# Editing a minibinder against an Rv2179c-like exoribonuclease domain

A leucine stood on a helix in the middle of the target site, with alanines, a cysteine and a phenylalanine nearby and charged residues around the edges. The site belonged to a 3'-5' exoribonuclease Rv2179c-like domain-containing protein from Atopomonas, and the sequence used may represent just one domain of it. The binder was a 90-residue miniprotein.

Target sequence: MALVFIDTEFTALADDARLISLALVGEGGAPVFYVEVNDHWDETQCSEFVREVVLPQLNMAEDGMGLAEAALALRCFIEALGEHVEIASDAPGWDGAMLEQLFSASGVPWPGRLQRKLRNVGHLRDHLPDSLFPHHALDDAKQLARAWAAL

Starting binder sequence: GNLHLEGLTAKEAAEEFEKVMSKYKPGDLLIVQYIAMKNGREVEVWFAVLPEKDDILIAYMDKAKGKVRVKEAKNLKELVEKFLSILEAQ

Modelled complex:
């Protein structure tokens, strides 16, 4: 069983939230997966917080791809781990919904070796300042992996 | 549908891609996983035909960069060309 840490950024804390970015970071800090989705949302769907904090940290020239491309890339990453995969999240309701959206809206099938239920590791944040989580999916997922390793 | 191709040469796999694609219907879902050994290492390439996409998607692990890469092919000829190029670079 491989354990990986997820974080996602999305347009708003709402039922119609749309995925902006997603990261997976392996136990121990590697391997790393990161994408920014460029064809699934637009700025008018974003809350003021997302426009002011999340969007300025994106680098679409480097990390941007479409929703379908991101889903296939994630499937390739999961399959390359070579074993059954469990995802840990500090907000499994939101991250789980975004992950489900990625596969369902793209039409790419959920990977068979990827466990559907996310492990809740929200307690890892209870002892950390918010400043360690700058609202960038990759940086935030790396911080979860670091917090896990320090236990 | 899903198709798993294991132990084929690149050219044999390309021939299988062509056969499967000759039966493709608009709106069908097709996911293909290709697995082979090259220089003692496992090489894995995925391609997908999705109902909502015009282009064929090709995903693979770029081991030199440690990143998954995705390319697009607009037709079968371009798919085979890019597939073979990816395998040669592995």
């Amino acid at each position: 069983m491989a354990l990986v840490f997820i974080d996602t950024e999305f347009t708003a804390l709402a039922d119609d939230a749309r995925l902006i970015s997603l990261a997976l970071v392996g136990e121990g800090g590697a391997p790393v997966f990161y994408v920014e989705v460029n064809d699934h949302w637009d700025e008018t769907q974003c809350s003021e917080f997302v426009r002011e904090v999340v969007l300025p940290q994106l680098n679409m020239a480097e990390d941007g791809m479409g929703l379908a491309e991101a889903a296939l890339a994630l499937r390739c990453f999961i399959e390359a781990l070579g074993e059954h995969v469990e995802i840990a999240s500090d907000a499994p309701g939101w991250d789980g919904a975004m992950l489900e959206q990625l596969f369902s809206a793209s039409g790419v099938p959920w990977p068979g070796r990827l466990q559907r239920k996310l492990r809740n590791v929200g307690h890892l944040r209870d002892h950390l300042p918010d400043s360690l989580f700058p609202h960038h999916a990759l940086d935030d997922a790396k911080q979860l992996a670091r917090a896990w390793a320090a236990l | 549908g899903n198709l798993h191709l294991e132990g084929l040469t690149a050219k044999e796999a390309a021939e299988e891609f062509e056969k499967v694609m000759s039966k493709y219907k608009p709106g069908d879902l097709l996911i293909v996983q290709y697995i082979a050994m090259k220089n003692g290492r496992e090489v894995e390439v995925w391609f997908a035909v999705l109902p909502e996409k015009d282009d064929i998607l090709i995903a693979y692990m770029d081991k030199a960069k440690g990143k998954v890469r995705v390319k697009e092919a607009k037709n079968l000829k371009e798919l085979v060309e890019k597939f073979l190029s990816i395998l040669e670079a592995q």

All structures and binding effects described here came from computation, and none was measured in a laboratory.

The binder presented a set of strands to the helix bearing that leucine, target L72. Binder A48, L57 and A59 met L72 itself, binder W46 lay against target C76 and E79, and binder V68 and V70 covered target A73. Binder K53 formed a salt bridge with target E69. To one side, binder L29, I31 and L50 reached the target loop containing V108 and P109.

Each variant was made from the current lead and compared with it, beginning with the starting design. All edits refer to binder positions.

## A48S+A59M

The variant A48S+A59M ranked far worse. Both alanines had sat on binder strands facing target L72, and after the edits the complex could not be modelled with confidence. Serine put a polar hydroxyl beside a hydrocarbon side chain, while methionine demanded much more room than a methyl group. Either could have been responsible, since they arrived together.

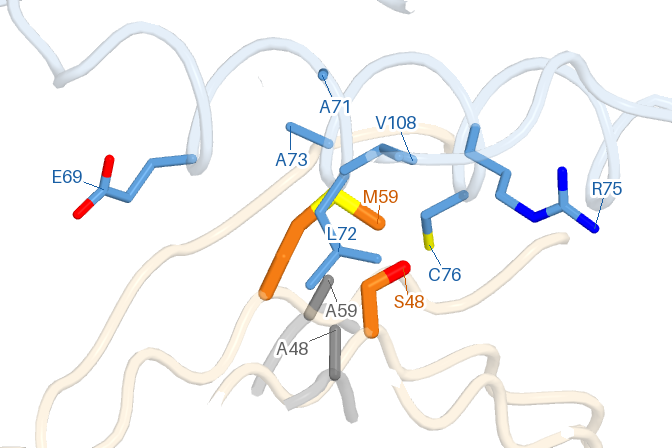
A48S+A59M is laid onto the earlier design's pose near target L72, A73 and C76, with old side chains in gray, new ones in orange and target residues in blue. Each close-up shows one of several predicted models, with close polar atoms joined by dashes; the description keeps to bonds found in a majority of the models.

## A48R

A48R was predicted to weaken binding greatly. The contact between alanine and target L72 gave way to a model with no reliable binding arrangement. Arginine is long and charged, and a position pressed against a leucine probably offered neither the space nor the polar partners it needed.

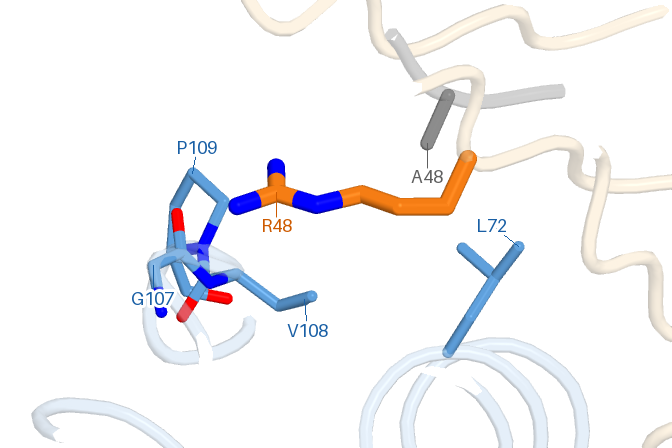
A48R is laid onto the earlier design's pose beside target L72, V108 and P109.

## L29F

With L29F, the ranking was essentially unchanged. Phenylalanine rested against target P109 as leucine had, and binder I31 picked up a contact with target R75. This strand position seemed to accept either hydrophobic side chain, with no evident reward for the ring. The starting design remained the current lead.

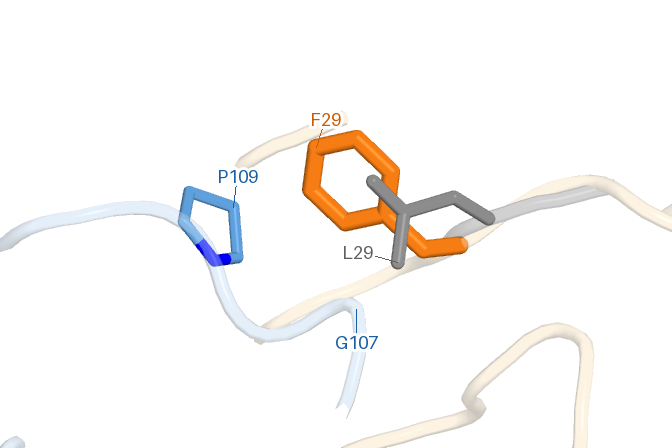
L29F is shown with target G107 and P109.

## L57F

L57F brought a predicted loss. From its strand, the leucine had reached target A68, E69 and L72, whereas phenylalanine kept only E69. Binder K53 also lost its contact with target A68, although binder V70 gained one with target M65. The flat, rigid ring apparently followed the helix surface less well than the branched leucine, despite its larger size.

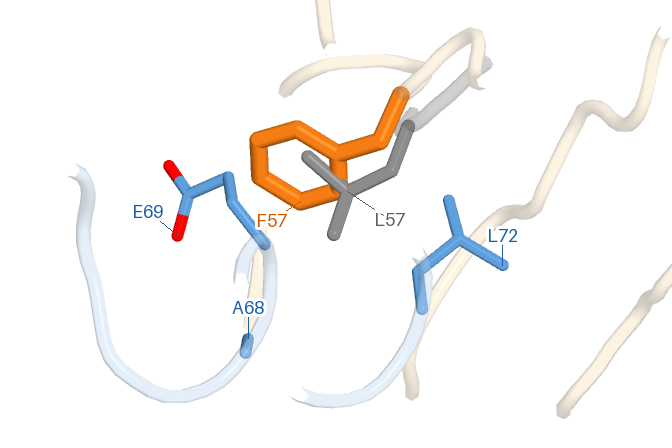
L57F is shown with target A68, E69 and L72.

## A59L

A large predicted loss followed A59L. Alanine had fitted against target L72, but with leucine the binder had no dependable placement on the target. Both side chains are nonpolar, so size was the likely problem: the extra carbons may have held the binder's strand away from the helix.

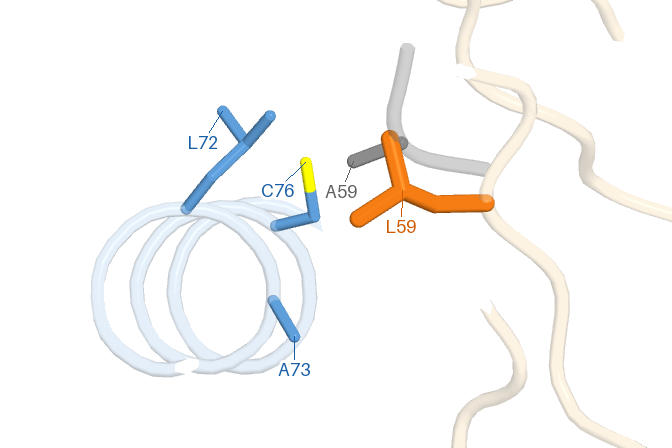
A59L is shown with target L72, A73 and C76.

## A59M+Y60H

The pair A59M+Y60H ranked far below the current lead. Binder A59 had contacted target L72, and its strand neighbor Y60 had only grazed target C76. No trustworthy complex emerged for the variant. Crowding by methionine would agree with the A59L result, though a contribution from histidine could not be excluded.

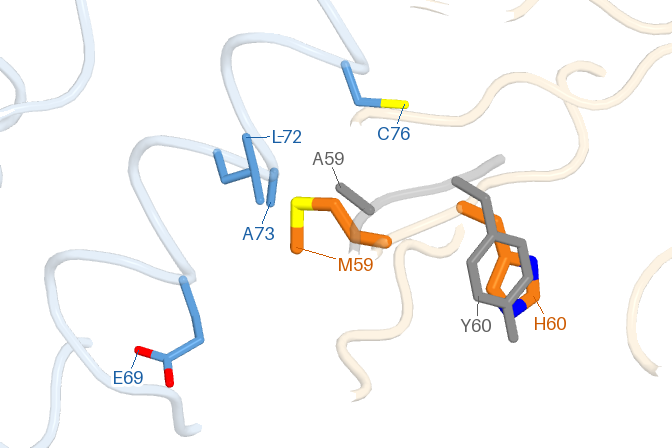
A59M+Y60H is shown with target E69, L72, A73 and C76.

## A48P

A48P was predicted to weaken binding sharply. The alanine's contact with target L72 was replaced by an uncertain model of the whole interface. Proline is compact, but it lacks a backbone amide hydrogen and restricts backbone angles, so it may have distorted the strand that held this position against the target.

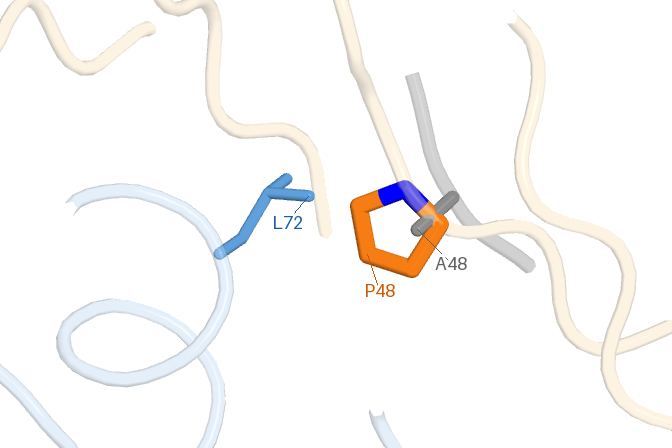
A48P is laid onto the earlier design's pose next to target L72.

## L50F+E78D

L50F+E78D ranked better. At strand position 50, leucine had touched target V108; phenylalanine kept that contact and also reached target A68, linking the target's loop and helix. Binder L29 meanwhile lost its contact with target P109.

Position 78 lay on a binder helix and made no lasting target contact as either glutamate or aspartate. The ring's longer reach was therefore the more plausible explanation, but the edits were not tested separately. Both were carried forward in what became the current lead.

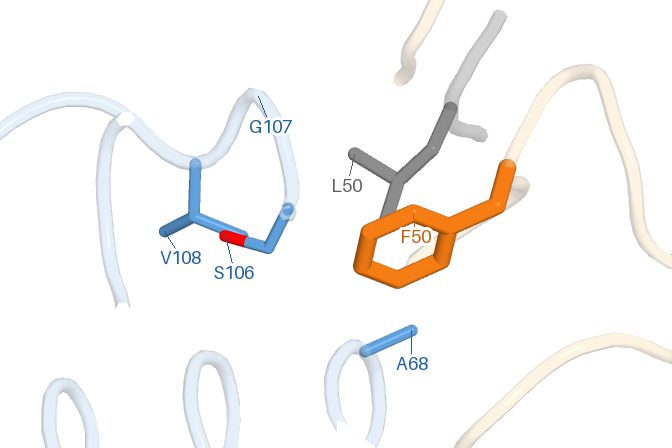
L50F is shown with target A68, S106, G107 and V108.

## A59L+Y60F

The variant A59L+Y60F gave a large predicted loss. In the current lead, binder A59 nestled against both target L72 and C76, with binder Y60 just brushing C76. The edited binder could not be placed reliably. Leucine alone had done the same to the starting design, and removing the neighboring tyrosine's hydroxyl brought no rescue.

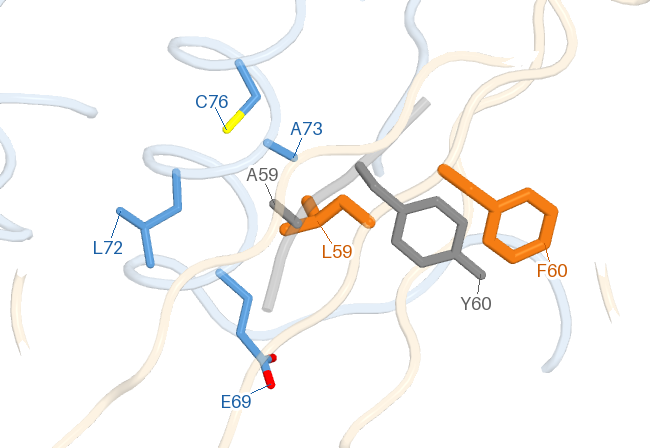
A59L+Y60F is shown with target E69, L72, A73 and C76.

## F50D+V68F

F50D+V68F ranked much worse. Binder F50 had bridged target A68 and V108, whereas aspartate touched target L72 and brought its negative charge close to target E69. In a binder loop, V68 had covered target A73, C76 and F77. Phenylalanine there gave up A73, added target F33 and made a backbone-to-backbone hydrogen bond with target V32.

The binder shifted as a whole. Its L29 and I31 reached target R75, and its W46 exchanged R75 for target A80. Binder L57 left target A68, and binder A59 left target L72. Charge repulsion and the disturbed central fit could each have outweighed the new contacts, and neither edit could be blamed alone.

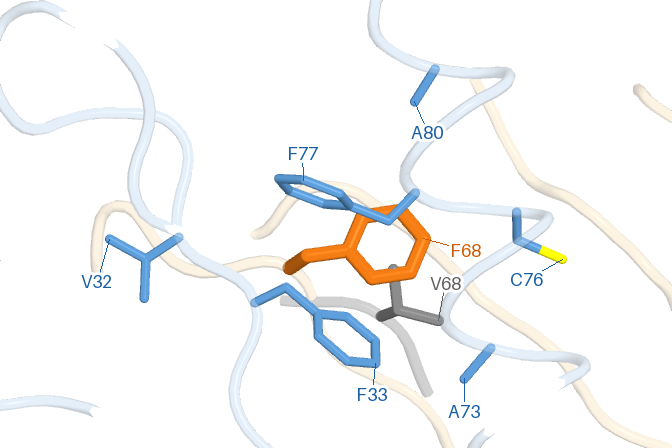
V68F is shown with target V32, F33, A73, C76, F77 and A80.

## E44A

E44A was predicted to weaken binding. On its strand, the glutamate had only skimmed target E79 and A80, and alanine was similarly marginal beside target C76 and A80. Removing a negative charge near E79 might have seemed helpful, and these faint contacts did not explain the result.

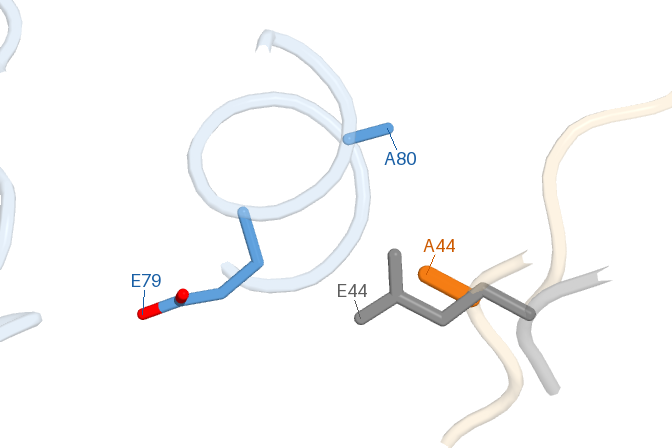
E44A is shown with target E79 and A80.

## A59L

A59L, this time made in the lead carrying F50 and D78, ranked far worse. The alanine's contacts with target L72 and C76 gave way to an unreliable model of the complex. Seeing the same result in both backgrounds supported the inference that this position had little spare room.

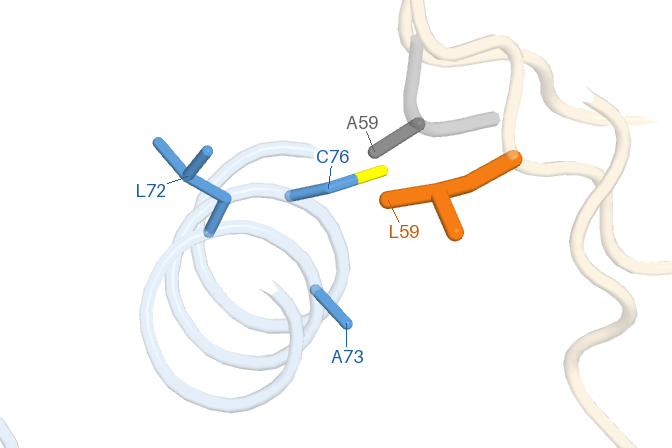
A59L is shown with target L72, A73 and C76.

## K53N

For K53N, the predicted loss was large. Lysine had extended from a binder loop to form a salt bridge with target E69, while the shorter, neutral asparagine found no stable partner. Binder L29 and I31 gained contacts with target P109, and binder E72 no longer sat near the like charge of target E69. These apparent benefits did not compensate, which suggested that the lysine's charge and reach mattered in this arrangement.

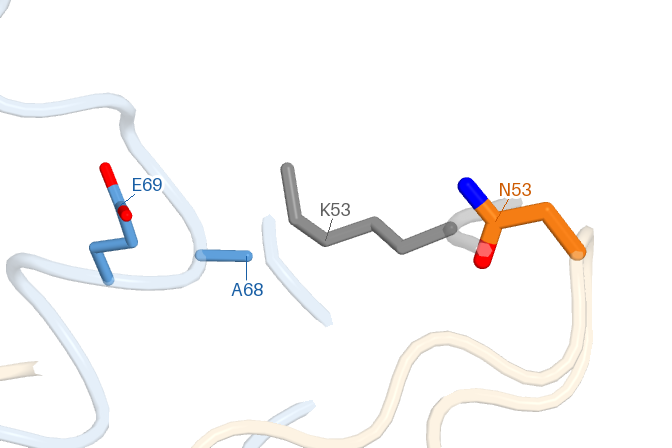
K53N is shown with target A68 and E69.

## A59P

A59P ranked far worse than the current lead. Where alanine had met target L72 and C76, proline left the binder without a credible position. Its ring both added bulk and removed a backbone hydrogen-bond donor, so crowding, strand distortion or both could have been at work.

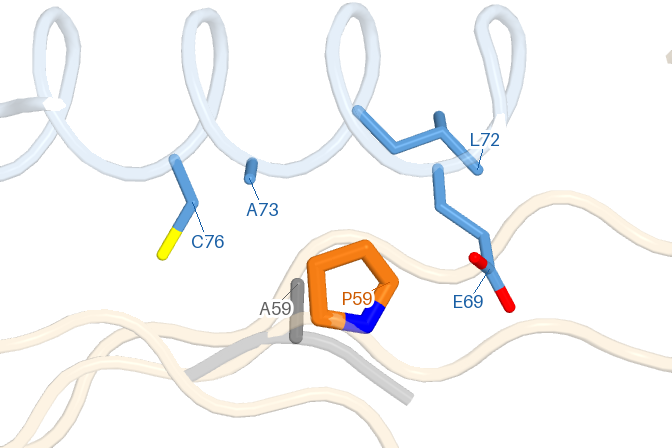
A59P is shown with target E69, L72, A73 and C76.

## A48Y

A48Y produced a large predicted loss. Alanine had lain against target L72, and the tyrosine variant yielded no convincing complex. An aromatic ring can pair well with leucine when there is space for it. Taken with arginine and proline, this result suggested that position 48 needed a side chain both small and compatible with a strand.

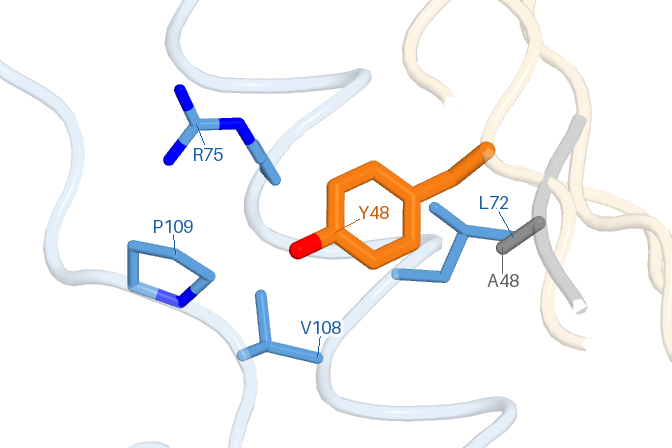
A48Y is laid onto the earlier design's pose beside target L72, R75, V108 and P109.

## F50Y

F50Y was predicted to strengthen binding greatly. Phenylalanine had contacted target A68 and V108. Tyrosine kept V108, exchanged A68 for target L72 and formed a hydrogen bond to the backbone of target G107. Loops often leave backbone groups available for such bonds, and the added hydroxyl plausibly anchored the ring while preserving its nonpolar packing.

The binder also shifted. Its L29 gained target R75 and P109, and its I31 gained target E79, while its W46 lost target R75 and C76. Even the salt bridge between binder K53 and target E69 disappeared, so its apparent value depended on the pose. The predicted gain belonged to this single edit but may have reflected the whole rearrangement. The variant became the current lead.

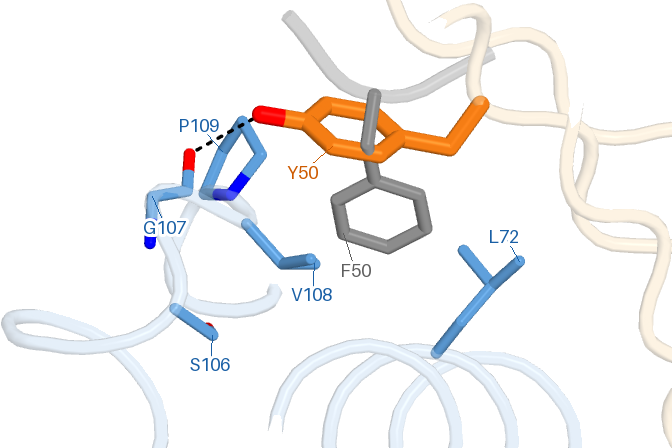
F50Y is shown with the old binder laid onto the new pose, beside target L72, S106, G107, V108 and P109.

## L57R

L57R ranked worse. Leucine had contacted target A68 and E69 in the shifted pose. Arginine kept both and added target L72, while binder V68 gained target F33. No salt bridge to E69 appeared, so the new charge may have been partly shielded from water without compensation, though the contacts alone did not account for the loss. As with phenylalanine, a larger side chain did not improve on leucine.

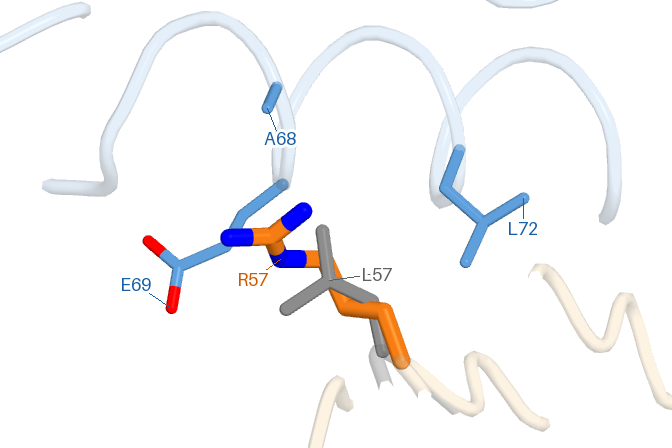
L57R is shown with target A68, E69 and L72.

## The final design

The best design was the F50Y variant, which differed from the start by L50Y+E78D. It ranked far better than the starting design, and its interface was predicted with confidence.

Final binder sequence: GNLHLEGLTAKEAAEEFEKVMSKYKPGDLLIVQYIAMKNGREVEVWFAVYPEKDDILIAYMDKAKGKVRVKEAKNLKDLVEKFLSILEAQ

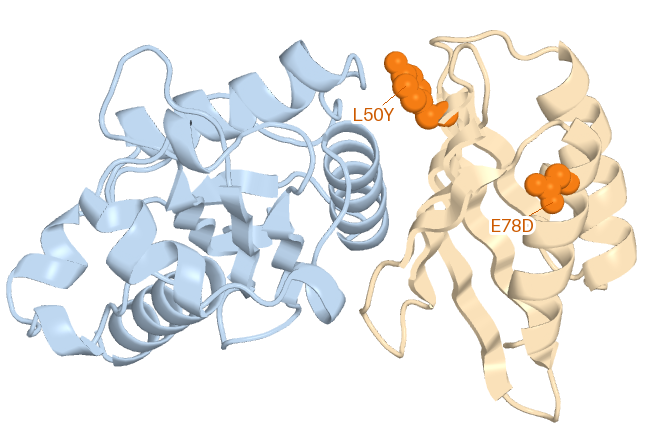
The whole final complex is shown with the target in pale blue, the binder in pale orange and the side chains that differ from the start as orange spheres.

## What the predictions favored against this target

At the center, the predictions favored alanine at binder positions 48 and 59, close against target L72, with A48 also meeting target C76. Every variant that changed either alanine ranked far worse. Beside them, they favored tyrosine at binder position 50, whose ring met target L72 and V108 and which hydrogen-bonded to the backbone of target G107.

Hydrophobic side chains carried most of the surrounding interface. Binder L57, preferred over phenylalanine and arginine, covered target A68 and E69. Binder V68 and V70 lay over target A73, with V68 extending to C76 and F77, and binder L29 met target R75 and P109. Toward the end of the target helix, binder I31, W46 and M61 covered the patch formed by F77, E79 and A80, and binder K63 hydrogen-bonded to the backbone of A80. Of these positions, 31, 46, 61, 63 and 70 were never varied, so their preferences remained unknown.

The predictions argued against bulk or proline at binder positions 48 and 59 and, less certainly, against an acid at position 50 near target E69. They also favored keeping binder K53 and E44, although both were tested only before the final shift in pose.